The target is an RNA polymerase sigma subunit from Actinomycetes, or possibly one domain of it. Its binding site combines an exposed beta strand with neighbouring loops and a helix.

Target sequence: MQRIVTLANAERAKAGCSPLRVNSRVQAAAQAHADDMAARNYYDHTSPDGSSAGDRMKRAGYRPGAWGENIHKSPKDPDTAMRDWMKSPGHRANILNCGYKDFGVGVNLSGNGPWWVQNFATKL

The starting design is a 70-residue minibinder: MKNKYKVTFEDKKGKEVTLIFDKEKKEVKVSDKSLQSYLDYLSLKYPKVGRMSSALAKKNGLKSDSYQKL

A model of the two together, with the target as the first chain:
């Protein structure tokens, strides 16, 4: 988890963005999604009940305005997960969005994964 | 910036496919024009972006990528 935060903020610094700050509620939402994907073996931004990352953050007690989510499956380590995200334009756009202030990382290392989640947000 | 969602996918060739949903105007656009008619159909069937985007990706072999509320 901490390694992903460090790497994301290094990329943001290169792009001229302020560093993301880990928010415990955003992190709880990200971790819950990683755990749920592992437990129910699905790979999607949308939970089986129809919830989005924004809905999950609200359930965790955070009030998001703008928000984003990156997910990934299979990388065995955080450096690989970050490298893959930065190669992908959609994922990179979330990481380099200077408007986000709050961040959370979820990681589940179950044998059907690993599962990686980044949640980005600005408070409402 | 309210009521807009952006979902990106990667197709089998690694090409980015972008979906924009404007909830207020009830408009859906996809960067791959060959998918637009199917997306229009999905937008009538699924009122939520998450369900719509998941269905588009499943039918067309797109990899989940990023999801934003703008």
């Amino acid at each position: 988890m901490q390694r992903i935060v460090t790497l994301a903020n290094a990329e943001r610094a290169k792009a001229g963005c302020s560093p993301l700050r880990v928010n415990s509620r955003v992190q709880a939402a990200a971790q819950a999604h990683a755990d749920d994907m592992a437990a129910r073996n699905y790979y999607d931004h949308t939970s089986p009940d129809g919830s989005s990352a924004g809905d999950r953050m609200k359930r965790a007690g955070y009030r998001p305005g703008a928000w984003g989510e990156n997910i990934h499956k299979s990388p065995k380590d955080p450096d690989t997960a970050m490298r893959d995200w930065m190669k992908s334009p959609g994922h990179r756009a979330n990481i380099l969005n200077c408007g986000y202030k709050d961040f959370g990382v979820g990681v589940n290392l179950s044998g059907n994964g690993p599962w990686w989640v980044q949640n980005f947000a600005t408070k409402l | 910036m309210k009521n807009k969602y952006k979902v990106t996918f990667e197709d089998k060739k690694g090409k980015e496919v972008t979906l924009i949903f404007d909830k207020e105007k009830k408009e859906v656009k996809v960067s791959d024009k060959s998918l637009q008619s199917y997306l229009d159909y999905l937008s009538l069937k699924y009122p939520k972006v998450g369900r719509m985007s998941s269905a588009l990706a499943k039918k067309n072999g797109l990899k989940s990528d990023s999801y934003q509320k703008l």

On the target, the strand runs from G65 to H72, a loop spans Y43 to G50, and the helix supplies P89, G90, H91 and N94, with S88, N97 and Y100 nearby. Every structure and binding outcome described here is computed, not measured. Each step modifies the best design so far and is compared with it, and substitutions carry forward only where stated.

## Step 1: Position 64

The binder changes from S to P at position 64, in its fourth strand, where serine only grazes target Y43, H45 and I71. The modelled interaction gets much stronger, and the substitution is kept. Proline rests against target Y43 and I71, and binder K63 now also meets Y43. The nonpolar ring probably suits this patch better than a hydroxyl and may steady the backbone.

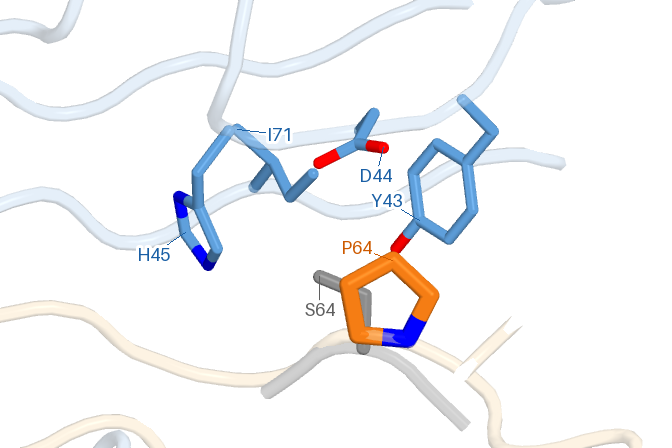
S to P at position 64, with the old side chain gray, the new one orange, and target Y43, D44, H45 and I71 blue. The close-ups each come from a single predicted structure, whose polar contacts are dashed; the text counts only contacts that most of the models share.

## Step 2: Positions 16 and 70

This step pairs E to A at position 16 with L to I at position 70. Binder E16, in the second strand, contacts target P89 and hydrogen bonds to the G90 backbone, while the terminal leucine brushes target A66. The modelled interaction becomes much weaker, with no reliable placement of the binder. Losing the glutamate's hold on the helix may contribute, though neither substitution is tested alone.

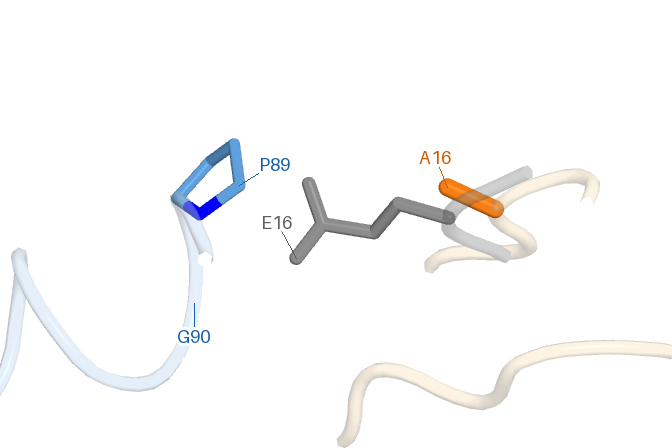
E to A at position 16, overlaid on the earlier pose beside target P89 and G90.

## Step 3: Positions 64 and 69

The substitutions are P to I at position 64 and K to L at position 69. The proline sits against target Y43 and I71, while the fourth-strand lysine lies on target W67 and pairs with its backbone. A much weaker modelled interaction follows, and the binding arrangement is uncertain. Isoleucine is also nonpolar, so proline's shape may matter, but the leucine could equally be responsible.

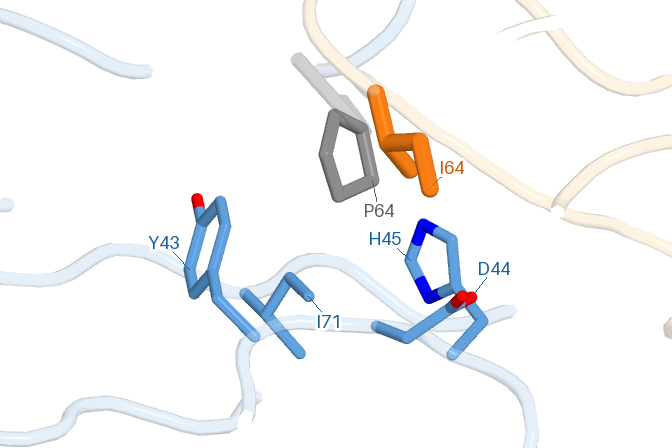
P to I at position 64, near target Y43, D44, H45 and I71.

## Step 4: Positions 8 and 68

Here T to E at position 8 accompanies Q to E at position 68. The first-strand threonine touches target G90, and the fourth-strand glutamine hydrogen bonds to target N94 and Y100. The modelled interaction weakens. Both glutamates make only marginal contact, and binder E16 lets go of target P89 and G90, although binder Y5 gains contact with target W67. Added negative charge may be poorly accommodated beside the target helix.

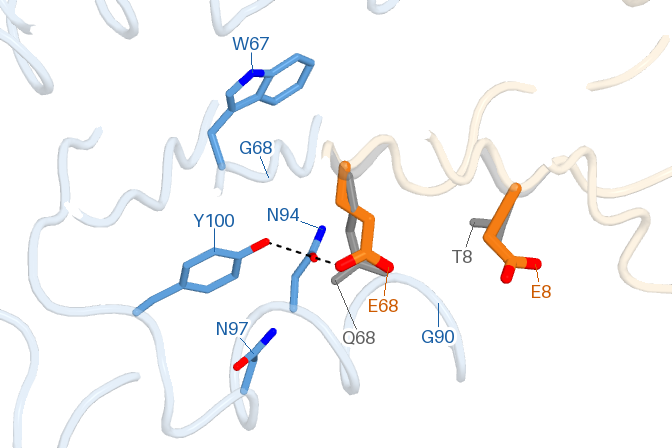
Q to E at position 68 and T to E at position 8, with target W67, G90, N94 and Y100.

## Step 5: Positions 67 and 69

The fourth strand takes Y to G at position 67 and K to E at position 69. The tyrosine contacts target H45, S52 and W67 and pairs with the backbone of target E69, while the lysine pairs with and lies on target W67. Together they greatly weaken the modelled interaction, leaving no dependable pose. Glycine removes a large packing surface and probably makes the strand too flexible.

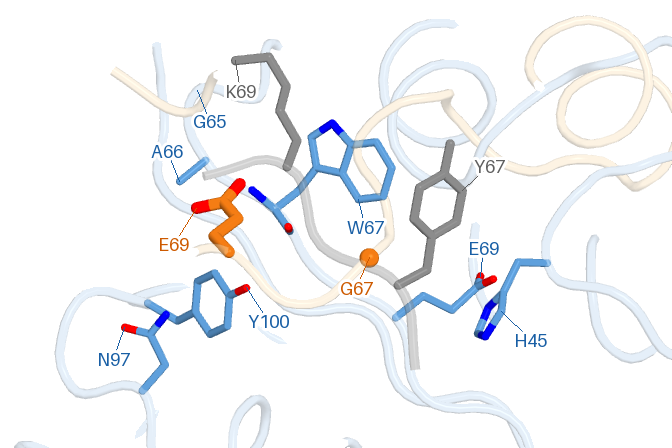
Y to G at position 67 and K to E at position 69, overlaid on the earlier pose near target H45, W67 and E69.

## Step 6: Positions 5 and 67

Y to F at position 5 comes with Y to Q at position 67. Binder Y5, in the first strand, skims target W67, while binder Y67 lies against target H45, S52 and W67 and pairs with target E69. The modelled interaction is far weaker, and its geometry is unresolved. Polar glutamine may be a poor replacement for the aromatic ring, although an effect from position 5 cannot be excluded.

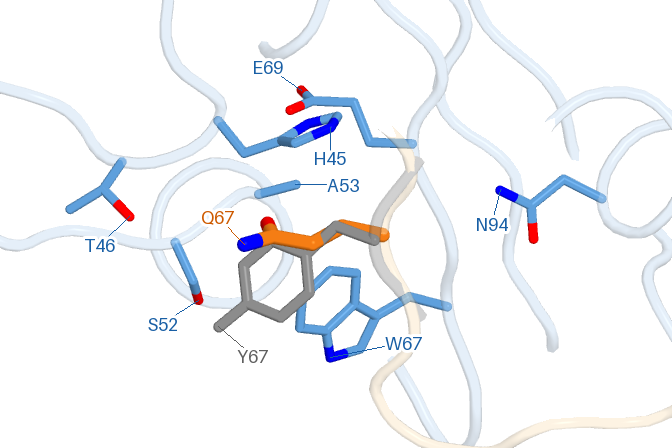
Y to Q at position 67, among target H45, S52, W67 and E69.

## Step 7: Position 53

The binder's second helix receives S to F at position 53, where serine has no consistent contact with the target. The modelled interaction gets weaker. Phenylalanine finds no stable partner either, so the contacts do not explain the loss.

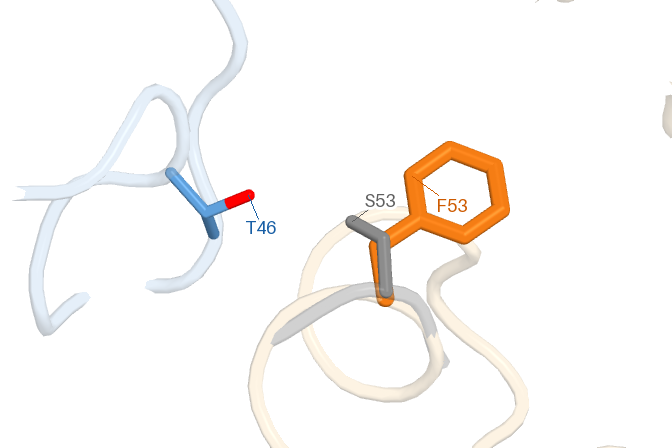
S to F at position 53, with target T46.

## Step 8: Positions 67 and 69

This step combines Y to F at position 67 and K to E at position 69. The old residues pair with the target strand and between them cover target H45, S52 and W67. The modelled interaction stays about the same. Both backbone pairings persist, phenylalanine still covers H45 and W67, and glutamate adds a hydrogen bond to W67 while lying against it. The tyrosine hydroxyl seems dispensable, and since step 5 has the same glutamate, glycine is the likely cause of that loss.

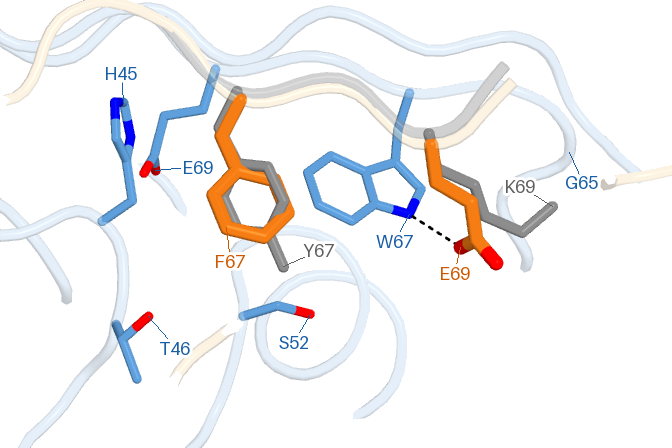
Y to F at position 67 and K to E at position 69, beside target H45, S52, W67 and E69.

## Step 9: Position 51

The substitution is R to M at position 51, in the second helix, where arginine hydrogen bonds to the backbone of target P48 and D49. There is little change in the modelled interaction. Methionine settles against target G50 instead, and this packing may offset the lost bonds.

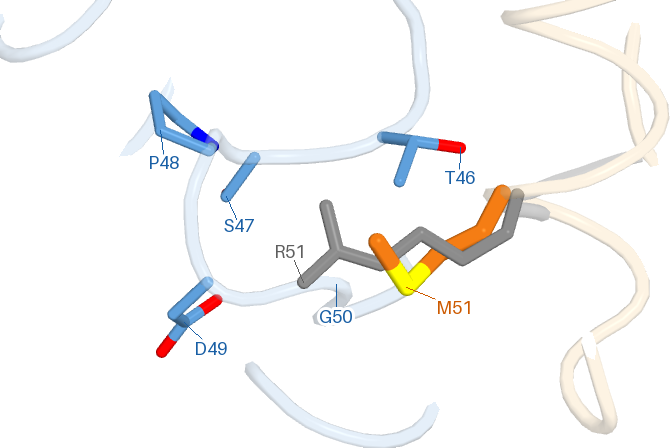
R to M at position 51, along the target loop from T46 to G50.

## Step 10: Positions 54 and 69

S to M at position 54 is paired with K to L at position 69. The serine, in the second helix, hydrogen bonds to target D44, and the lysine engages target W67 through backbone and side chain. The modelled interaction weakens sharply.

Leucine preserves the W67 contacts, while methionine touches target D44 and T46 without the hydrogen bond. Binder Y5 and P64 gain packing, but binder Q68 loses its bond to target Y100. A bulky nonpolar group probably suits the aspartate poorly, though the leucine, also present in step 3, may share the blame.

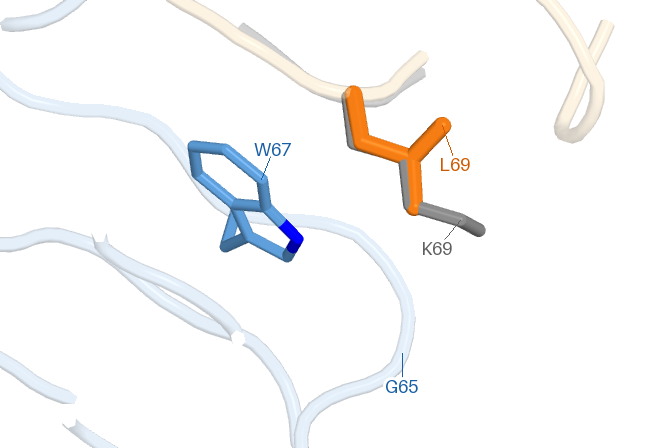
K to L at position 69, next to target G65 and W67.

## Step 11: Position 68

Q to V at position 68 replaces the binder amide that hydrogen bonds to target N94 and Y100. The result is a much weaker modelled interaction, with no trustworthy binding geometry. Together with step 4, this suggests that the position favors a long, neutral polar side chain over a short branched or acidic one.

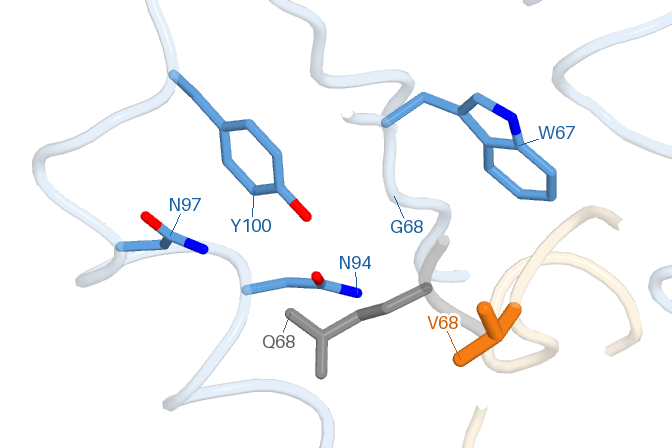
Q to V at position 68, overlaid on the earlier pose near target N94, N97 and Y100.

## Step 12: Position 40

D to E at position 40 lengthens a side chain in the binder's first helix that has no lasting target contact. The modelled interaction is essentially unchanged. The glutamate also stays clear of the target, although binder E16 loses contact with target P89. Keeping the same charge away from the interface probably disturbs little.

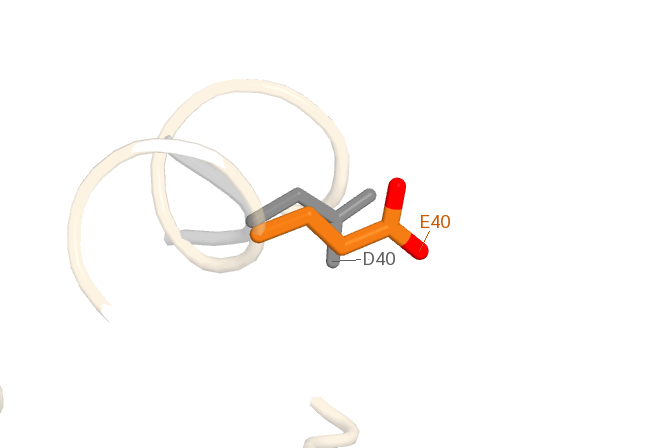
D to E at position 40, with no target residue close enough to draw.

## Step 13: Positions 66 and 67

The fourth strand takes S to A at position 66 and Y to M at position 67. The serine touches target G90 and H91 and hydrogen bonds to the G90 backbone. The tyrosine covers target H45, S52 and W67 and pairs with target E69. The modelled interaction gets stronger, and both substitutions carry forward.

Alanine retains the packing without the hydrogen bond. Methionine keeps the H45, W67 and E69 contacts and adds a bond from its backbone to target N94, while binder Y5 settles onto target W67. A flexible nonpolar side chain beside a small one may seat the strand better, but their contributions cannot be separated.

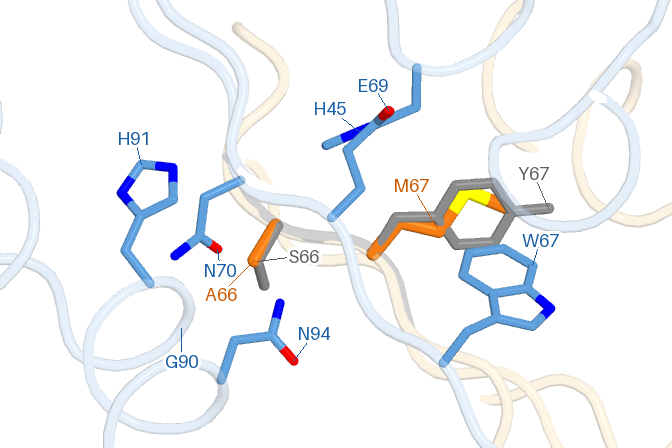
Y to M at position 67 and S to A at position 66, with target H45, W67, E69, G90, H91 and N94.

## Step 14: Positions 8 and 63

T to S at position 8 joins K to Y at position 63. The threonine contacts target G90, and the fourth-strand lysine lies against target Y43. The modelled interaction becomes far weaker, and the binder cannot be placed with confidence. Either the missing threonine methyl or crowding by the new ring could be the cause.

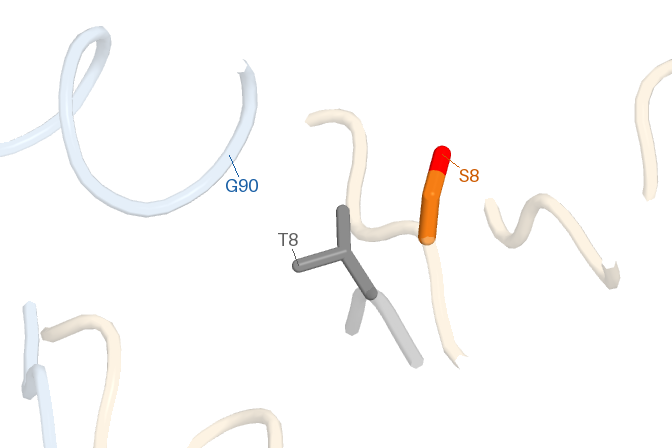
T to S at position 8, overlaid on the earlier pose beside target G90.

## Step 15: Position 54

S to A at position 54 removes the binder hydroxyl that hydrogen bonds to target D44. This weakens the modelled interaction. Alanine hardly reaches D44, although binder P64 now touches it. As both alanine and methionine lose the hydrogen bond, a small donor appears to be useful here.

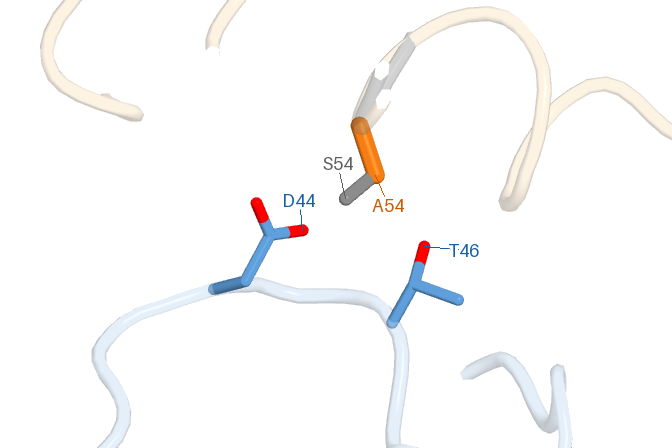
S to A at position 54, facing target D44 and T46.

## Step 16: Positions 65 and 69

The substitutions are D to M at position 65 and K to Y at position 69. The fourth-strand aspartate rests on target H91, with its backbone bonded to target H45 and H91, and the lysine pairs with and lies on target W67. The modelled interaction holds roughly level.

Those contacts survive, and methionine adds backbone pairing with target I71. Binder A66 gains a backbone bond to target H45, and binder Q68 switches from target Y100 to N94. The extra bonds bring no net benefit, perhaps because the substitutions offset each other.

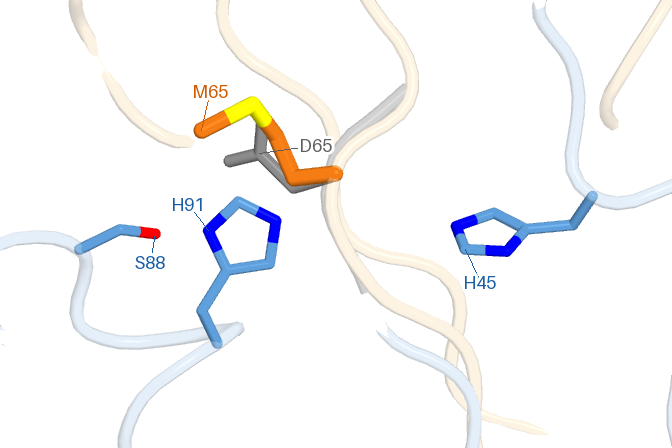
D to M at position 65, near target H45, S88 and H91.

## Step 17: Positions 53 and 65

S to A at position 53 accompanies D to L at position 65. The serine now lightly touches target T46, while the aspartate lies on target H91 and bonds through its backbone to target H45 and H91. The modelled interaction strengthens, making this the best design so far.

Alanine has no regular target contact. Leucine keeps the aspartate's contacts and adds backbone pairing with target I71. Binder E16 and A66 gain hydrogen bonds to target S88 and H45, respectively, while binder R51, A66 and Q68 lose their respective contacts with target D49, G90 and Y100. Leucine may suit an extended strand and the histidine ring better than aspartate does. However, the same pairing brings no gain in step 16, and the alanine may contribute.

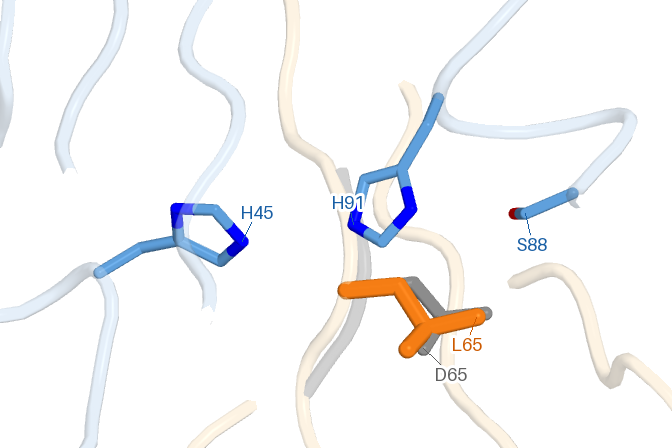
D to L at position 65, beside target H45, S88 and H91.

## Step 18: Positions 63 and 65

This step makes K to E at position 63 and L to P at position 65. The lysine contacts target Y43, and the leucine rests on target H91 with backbone bonds to target H45, I71 and H91. The modelled interaction gets much weaker.

Glutamate hydrogen bonds to Y43, but proline engages only H45, and binder E16 loses its hold on target S88, P89 and G90. Proline lacks a backbone NH, which probably disrupts strand pairing here, though the charge reversal at position 63 may also matter.

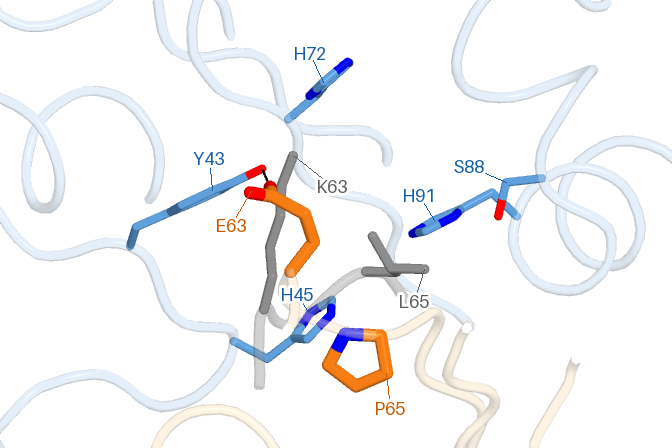
L to P at position 65 and K to E at position 63, with target Y43, H45, S88 and H91.

## The resulting design

The best design overall comes from step 17, and its modelled interaction is much stronger than that of the start, with a confidently predicted interface. It carries S to A at position 53, S to P at position 64, D to L at position 65, S to A at position 66 and Y to M at position 67.

Final sequence: MKNKYKVTFEDKKGKEVTLIFDKEKKEVKVSDKSLQSYLDYLSLKYPKVGRMASALAKKNGLKPLAMQKL

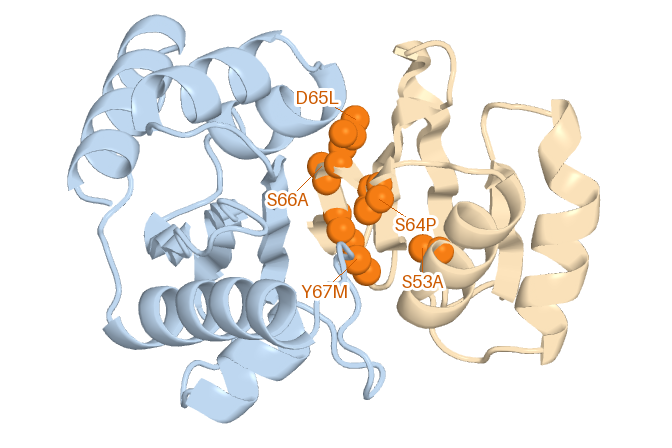
The final complex, with the target pale blue, the binder pale orange and side chains that differ from the start as orange spheres.

The predictions favor a binder strand, positions 63 to 69, whose backbone at 65, 67 and 69 pairs with target I71, E69 and W67, respectively. Proline at 64, against target Y43 and I71, is the only improvement traced to a single substitution. Paired substitutions suggest leucine at 65 and a small residue at 66 against target H91, and methionine or an aromatic ring at 67 over target H45 and W67. Position 69 appears to accept lysine, glutamate or tyrosine, whereas both designs with leucine there fare poorly.

Around this strand, the predictions favor serine at 54 to bond with target D44, a small residue at 53, and glutamine at 68, even though its hydrogen bonds do not persist in the final model. Binder T8, E16 and K63 seem worth keeping, on evidence from paired substitutions only, while positions 40 and 51 tolerate the replacements tried. The models argue against phenylalanine at 53, nonpolar residues at 54 and valine at 68, and with less certainty against proline at 65, glycine or glutamine at 67, and added negative charge at 8 and 68.